Student: How does a binder grip a helical surface where greasy side chains lie among polar and charged ones?

Tutor: It has to cover the hydrocarbon without leaving polar groups stranded away from water. Here the target is a bacterial MmcQ/YjbR family DNA-binding protein, and the binder is a nanobody. All structures and binding effects we discuss are computed, not measured.

Student: The target sequence is: MADTSQRERITQYIQDTYGTQAEYLWADSPGNAIFRHSASKKWYAALMCVLPEKLGLTGEEALDVMDIKCSTIMIGSLLSTKGFLPAYHMNKNHWISIVLDNSVSDDQIIPLLELSYDCVAPKRRKKSSQPVKA

The starting nanobody, numbered sequentially rather than by an antibody scheme, is: QVQLQESGGGLEQPGGSLRLSCATSGVLSRFQLIGWYRQAPGKQRELVATFILPDIPFYADFVEGRFTISRDNAKNTVYLQMNGLRPEDTAVYYCHALAYYRSSRRFEEYWGQGTQVTVSS

Modelled complex:
Amino acid sequence: MADTSQRERITQYIQDTYGTQAEYLWADSPGNAIFRHSASKKWYAALMCVLPEKLGLTGEEALDVMDIKCSTIMIGSLLSTKGFLPAYHMNKNHWISIVLDNSVSDDQIIPLLELSYDCVAPKRRKKSSQPVKA
Amino acid sequence: QVQLQESGGGLEQPGGSLRLSCATSGVLSRFQLIGWYRQAPGKQRELVATFILPDIPFYADFVEGRFTISRDNAKNTVYLQMNGLRPEDTAVYYCHALAYYRSSRRFEEYWGQGTQVTVSS
Repeated sequence: MADTSQRERITQYIQDTYGTQAEYLWADSPGNAIFRHSASKKWYAALMCVLPEKLGLTGEEALDVMDIKCSTIMIGSLLSTKGFLPAYHMNKNHWISIVLDNSVSDDQIIPLLELSYDCVAPKRRKKSSQPVKA
Repeated sequence: QVQLQESGGGLEQPGGSLRLSCATSGVLSRFQLIGWYRQAPGKQRELVATFILPDIPFYADFVEGRFTISRDNAKNTVYLQMNGLRPEDTAVYYCHALAYYRSSRRFEEYWGQGTQVTVSS
């Protein structure tokens, strides 16, 4: 309990705050999980274990990485800061990767995660000004 | 509509200090991002430092601990304390804010007019 990883803490935060359970969709990648909004069924976060070379990094130990949805404007701002990378596996125009090695603190991650969750929530009673289609 | 007004730019010697201010017409906690970008002649505008929701600071790697972003909520003002200035810090510094409007699900971006910082070689 006292020695929990950042991945474990963020996973617990998601479960406690949004009530969503991790979905493990790939038998050959059992550590890879996604989180979807229960109402819209859209993904707002993915947790993966990725070799540094696949991220353009040096090193041999696999890294915990979280992908979240992020606006194009915020992506441009965040990519110049430590711990943020172009999205692994997801659409780089709408997702960003966060390395979960504590270089980005939990307090920094949580607001970004909340925005990702809000972005995939069902539309309000009035129509959105933008179409929502994958 | 949000208005951003920068001040505090000027000429400094290498190793010197300047403090930039950005007064906003809106409450600071309203913004998803509020902070500073810079643009040197012939270069693209780049992030310097920003607060993310509502007061978590992020700094570009080149800052290397030399700059500090801060804020005064009562005055709706964000500051950039610039220490250890170098000639390569010469640029126009822009206040930048990003607001999210939940009803329309749109981000709106706001920019100040810019303030010149010049560091002599």

What does the binder mutation L98Y do?

Tutor: Leu98, in CDR3, rests against the target's Ile73 and Met74. Predicted binding is essentially unchanged, so the parent sequence, our best so far, stays. Tyrosine keeps both contacts and hydrogen-bonds to target Ser71, but binder Phe107 loses Met74, perhaps cancelling the gain.

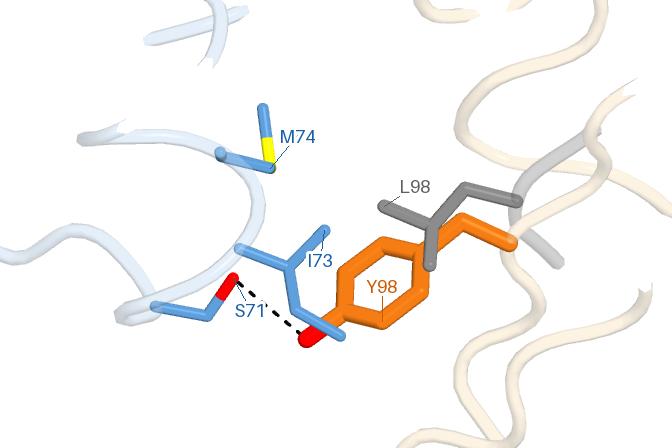
L98Y beside Ser71, Ile73 and Met74, with the old side chain gray, the new one orange and target residues blue. Throughout, dashed lines are the polar contacts of just the one model drawn; the description keeps to bonds found in a majority of the models.

Student: What about Y100F?

Tutor: Tyr100, also in CDR3, lies against target Leu115. The predicted effect is positive, and this variant becomes the parent sequence. Phenylalanine reaches the target's Asp118 and Cys119 as well, suggesting that the ring settles better without its hydroxyl.

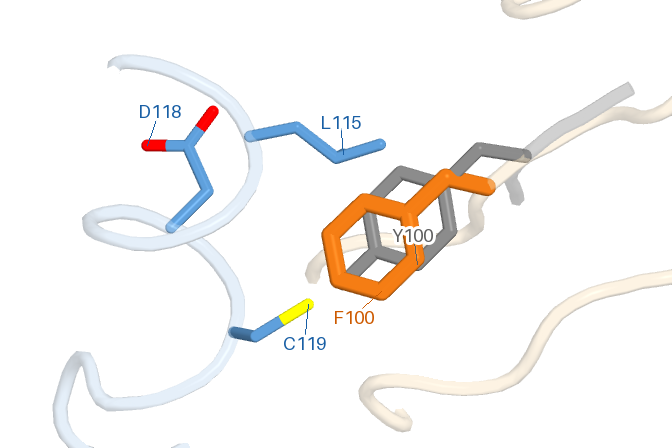
Y100F with target Leu115, Asp118 and Cys119.

Student: And reversing a charge with E109R?

Tutor: Glu109 in CDR3 touches target Ile73. The mutation is predicted to destabilize the complex greatly and is dropped. No reliable pose emerges, so the cause is unclear, though the target's positive charges might disfavor another arginine.

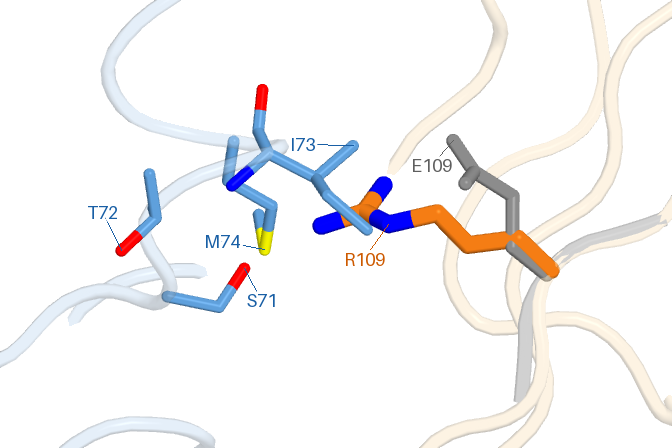
E109R, laid onto the parent's pose, with target Ser71, Thr72, Ile73 and Met74.

Student: What happens with F58N in CDR2?

Tutor: Phe58 contacts the target's Leu78, Phe84 and Gln108. The variant is predicted to bind much more tightly and becomes the parent sequence. Asparagine hydrogen-bonds to target Ser80 and the backbone of Ser77, while binder Ile52 gains target Leu78 and binder Leu53 gains target Pro111. Exchanging the ring for a small polar group probably lets the loop reseat.

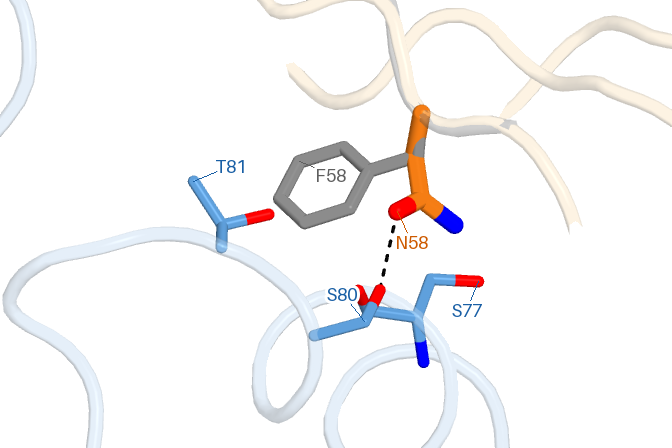
F58N, with the old binder laid onto the new pose, near target Ser77, Ser80 and Thr81.

Student: How does S104T fare?

Tutor: Ser104 in CDR3 only grazes target Lys123. The predicted effect is neutral, and serine stays. Threonine is just as peripheral, so its extra methyl seems to find nothing to cover.

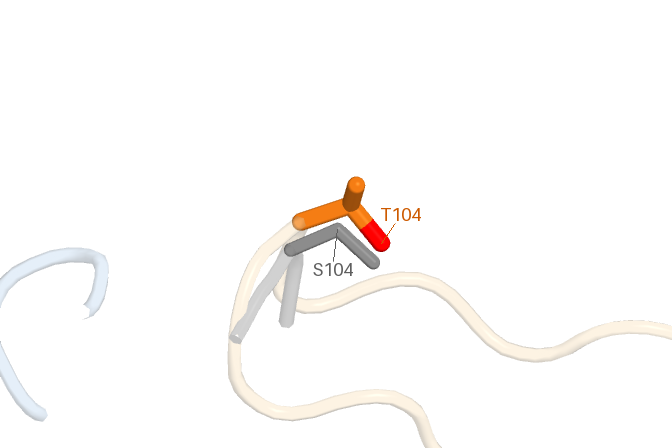
S104T, with no target residue near enough to draw.

Student: Suppose the hydroxyl returns, with F100Y?

Tutor: Phe100 covers the target's Leu115, Asp118 and Cys119. Here the predicted effect is strongly negative, so phenylalanine remains. Tyrosine hydrogen-bonds to Asp118 but loses Cys119, and binder Gln32 loses Leu115. The new bond apparently cannot repay the disturbed packing.

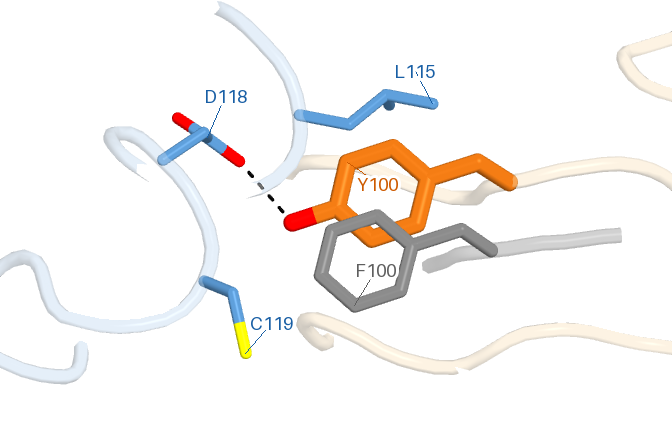
F100Y with target Leu115, Asp118 and Cys119.

Student: What does F107P do?

Tutor: Phe107 in CDR3 spans the target's Ser71, Leu115 and Cys119. This variant is predicted to bind far more weakly and is discarded. Proline only brushes Ser71, and binder Leu98 loses target Met74. Removing the ring likely uncovers the hydrophobic patch, and proline may also distort the loop.

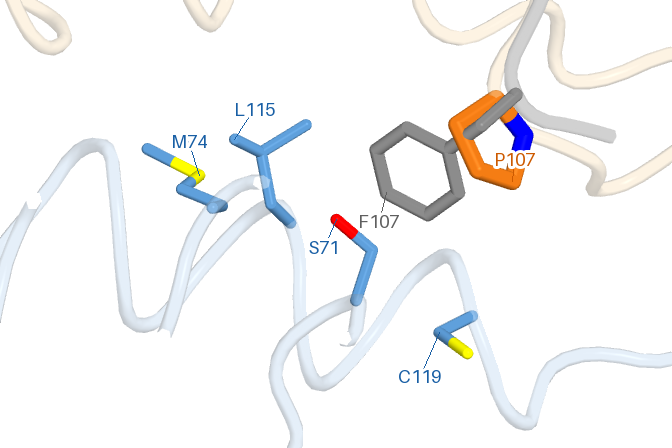
F107P with target Ser71, Met74, Leu115 and Cys119.

Student: And shortening a side chain with I52V?

Tutor: Ile52 in CDR2 meets the target's Ser77 and Leu78. Valine is predicted to stabilize the complex and joins the parent sequence. It retains Leu78, which binder Ile56 now reaches too. New hydrogen bonds link binder Thr50 to target Ser77, and the backbone of binder Pro57 to target Thr81. One less carbon seems to let the neighbors approach.

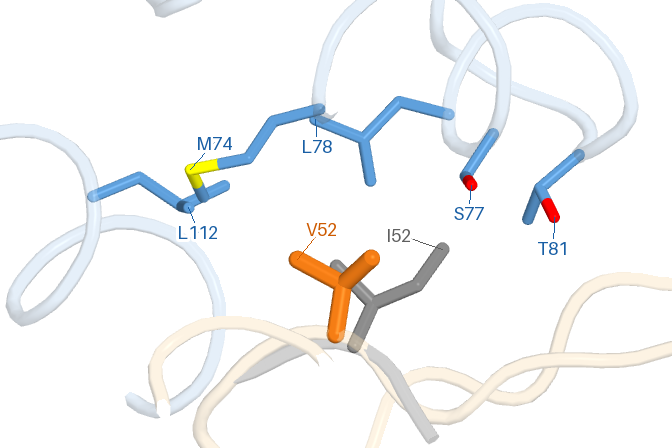
I52V with target Met74, Ser77, Leu78, Thr81 and Leu112.

Student: What about L53F next door?

Tutor: Leu53 leans on target Pro111. The predicted effect is large and negative, so leucine stays. Phenylalanine still touches Pro111, but the contacts that binder Thr50, Ile56 and Pro57 just gained disappear. Its bulk may lever CDR2 out of position.

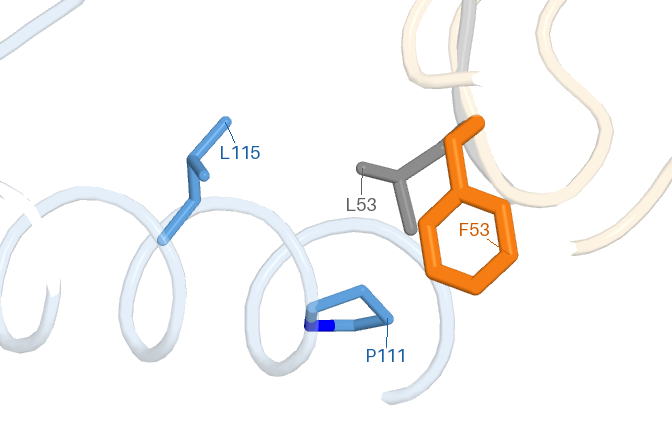
L53F with target Pro111 and Leu115.

Student: How does S104T behave in this parent sequence?

Tutor: Ser104 still skims target Lys123. Again predicted binding hardly moves, and the mutation is left out. Threonine remains marginal, and binder Tyr59 loses a backbone hydrogen bond to target Ser80 without evident cost.

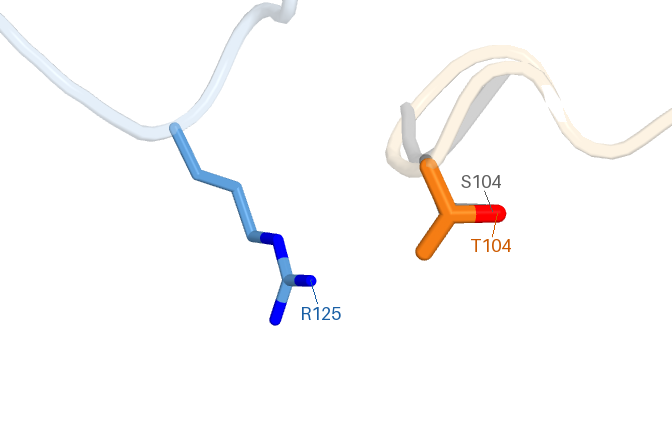
S104T near target Arg125.

Student: What comes of P54E?

Tutor: Pro54 in CDR2 nestles against the target's Gln108 and Pro111. Glutamate is predicted to destabilize the complex severely and is not kept. It makes no lasting contact, and binder Thr50 and Ile56 lose target Ser77 and Leu78, respectively. Proline's rigid ring probably both packs and shapes the loop.

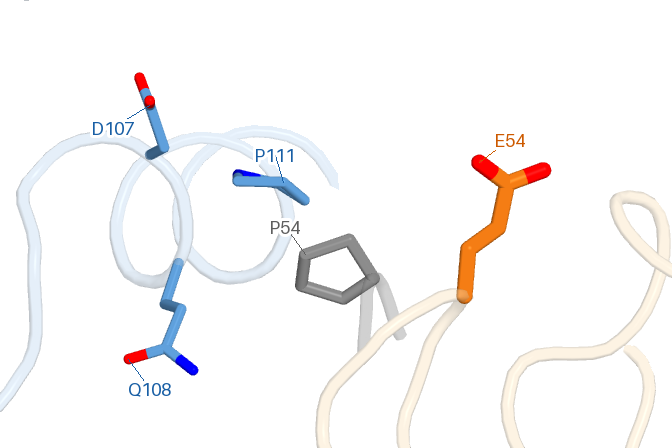
P54E with target Asp107, Gln108 and Pro111.

Student: And L53V?

Tutor: Leu53's partner is target Pro111. The variant is predicted to bind about as well, so the parent sequence stands. Valine only lightly meets the target's Met74, Pro111 and Leu112. This position appears to tolerate shrinking better than enlargement.

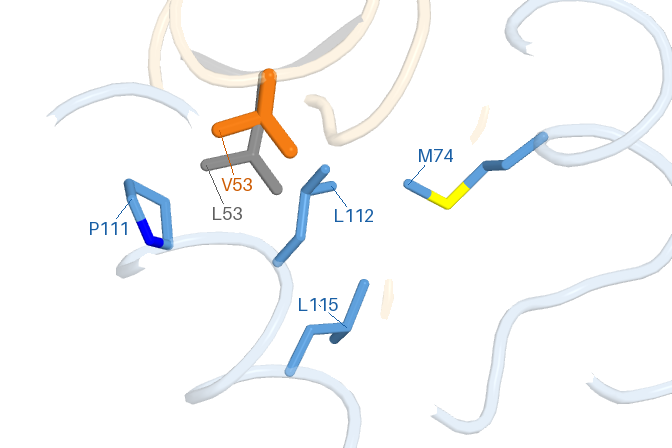
L53V with target Met74, Pro111, Leu112 and Leu115.

Student: What does S103I change?

Tutor: Ser103 in CDR3 sits at the fringe of the target's Lys123 and Arg124. No real effect is predicted, and serine is retained. Isoleucine does lie against Arg124, but touching a flexible, probably exposed side chain may be worth little.

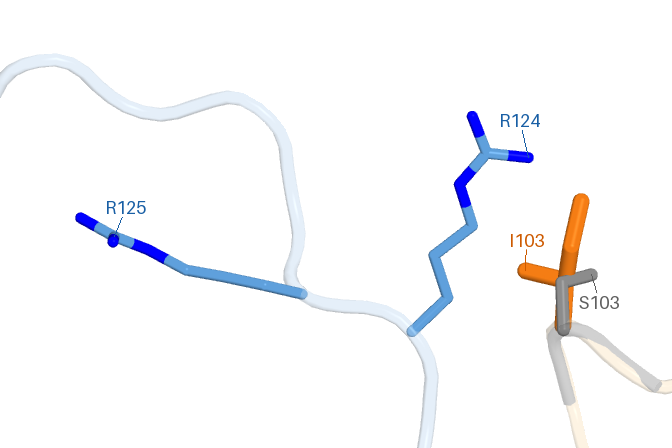
S103I with target Arg124 and Arg125.

Student: How about D55V?

Tutor: Asp55 in CDR2 makes only glancing contact with target Gln108. The predicted effect is negative, so aspartate stays. Valine touches no more, while binder Thr50, Ile56 and Pro57 lose their links to target Ser77, Leu78 and Thr81. Aspartate may support a turn that branched valine fits poorly.

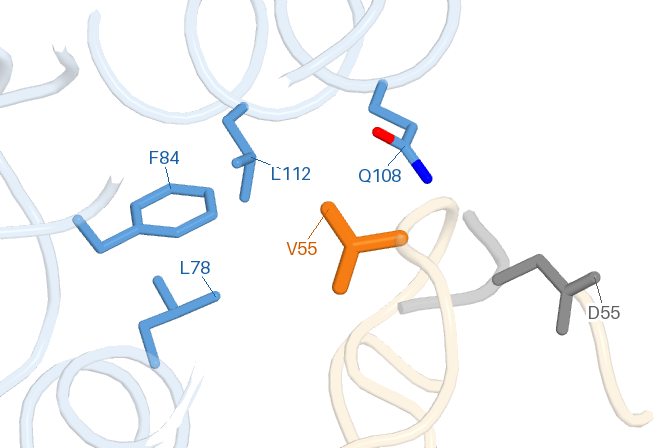
D55V with target Leu78, Phe84, Gln108 and Leu112.

Student: And a positive charge, with P54K?

Tutor: Pro54 again starts against the target's Gln108 and Pro111. Much weaker binding is predicted, and proline is kept. Lysine finds no stable partner, and binder Ile56 loses target Leu78 and Phe84. Since both charges fare badly, the loss of proline is the likelier cause.

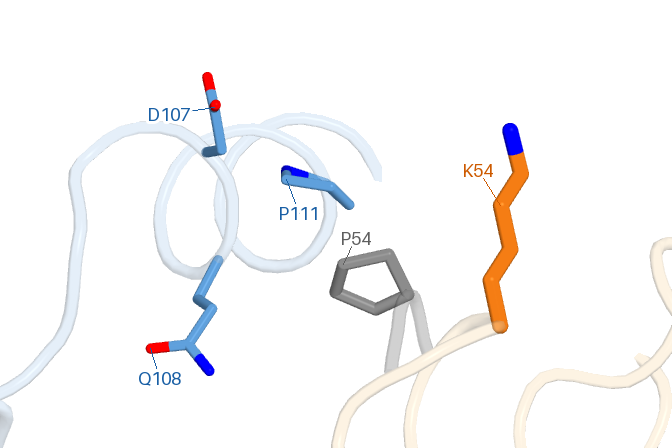
P54K with target Asp107, Gln108 and Pro111.

Student: What does N58H give?

Tutor: In this parent sequence, Asn58 touches target Ser77 and hydrogen-bonds to Thr81. Histidine is predicted to destabilize the complex and is set aside. It bonds to target Ser80 and the Ser77 backbone, but binder Leu47 and Thr50 lose Ser77, and binder Ile56 loses target Leu78. Even a polar ring seems too bulky here.

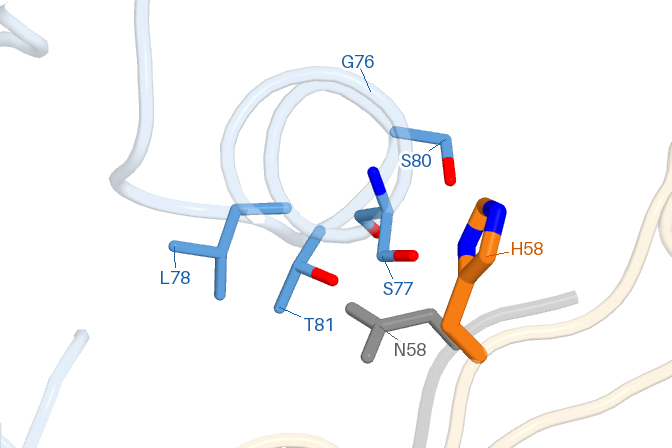
N58H with target Gly76, Ser77, Leu78, Ser80 and Thr81.

Student: What about R102Y?

Tutor: Arg102 in CDR3 forms a salt bridge with target Asp118 and a hydrogen bond to the Pro122 backbone. The variant is predicted to bind more weakly, so arginine remains. Tyrosine touches Asp118 but makes neither polar link, which plausibly explains the loss.

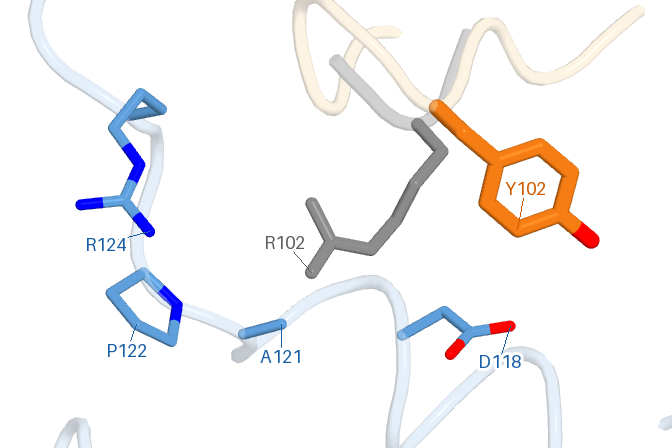
R102Y with target Asp118, Ala121, Pro122 and Arg124.

Student: And F100H?

Tutor: Phe100 lies over the target's Leu115, Asp118 and Cys119. The predicted effect is negative, and the parent sequence holds. Histidine reaches the same residues, so its contacts alone don't explain this. As with tyrosine, a more polar ring may suit the patch less well.

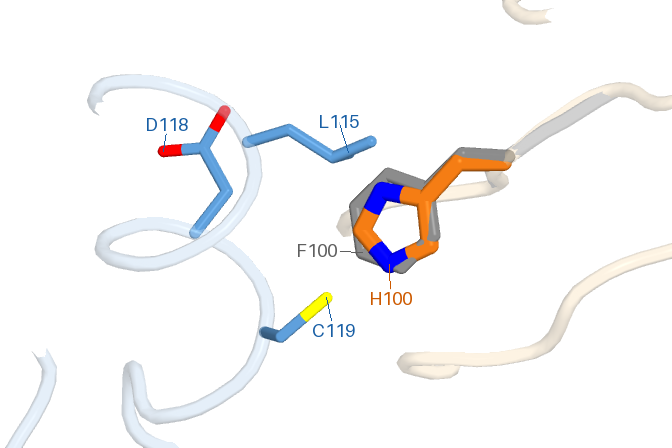
F100H with target Leu115, Asp118 and Cys119.

Student: Which design is best overall?

Tutor: The one carrying I52V/F58N/Y100F, which has a confidently modelled interface and is predicted to bind far more tightly than the start. Its sequence is: QVQLQESGGGLEQPGGSLRLSCATSGVLSRFQLIGWYRQAPGKQRELVATFVLPDIPNYADFVEGRFTISRDNAKNTVYLQMNGLRPEDTAVYYCHALAFYRSSRRFEEYWGQGTQVTVSS

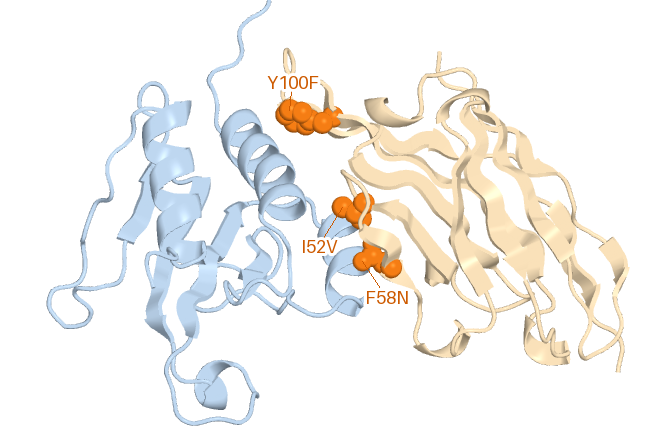
The final complex, with the target pale blue, the binder pale orange and side chains that differ from the start as orange spheres.

Student: So what does this target want from a binder?

Tutor: In CDR3, the predictions favor nonpolar rings, Phe100 and Phe107, over the target's Leu115 and Cys119, with binder Arg102 pairing with target Asp118. Binder Leu98 covers target Ile73 and Met74, though tyrosine is tolerated there.

In CDR2 they favor compact residues: Val52 against target Leu78, leucine or valine at 53 and Pro54 by target Pro111, Asp55 in the loop, and Asn58 beside target Ser77 and Thr81. The binder's edge positions 103 and 104 seem indifferent to the mutations tried.

The predictions argue against rings at binder positions 53 and 58, polar rings at 100, arginine at 109, and giving up Pro54 or Phe107. They favor an added hydrogen bond only when the surrounding packing survives.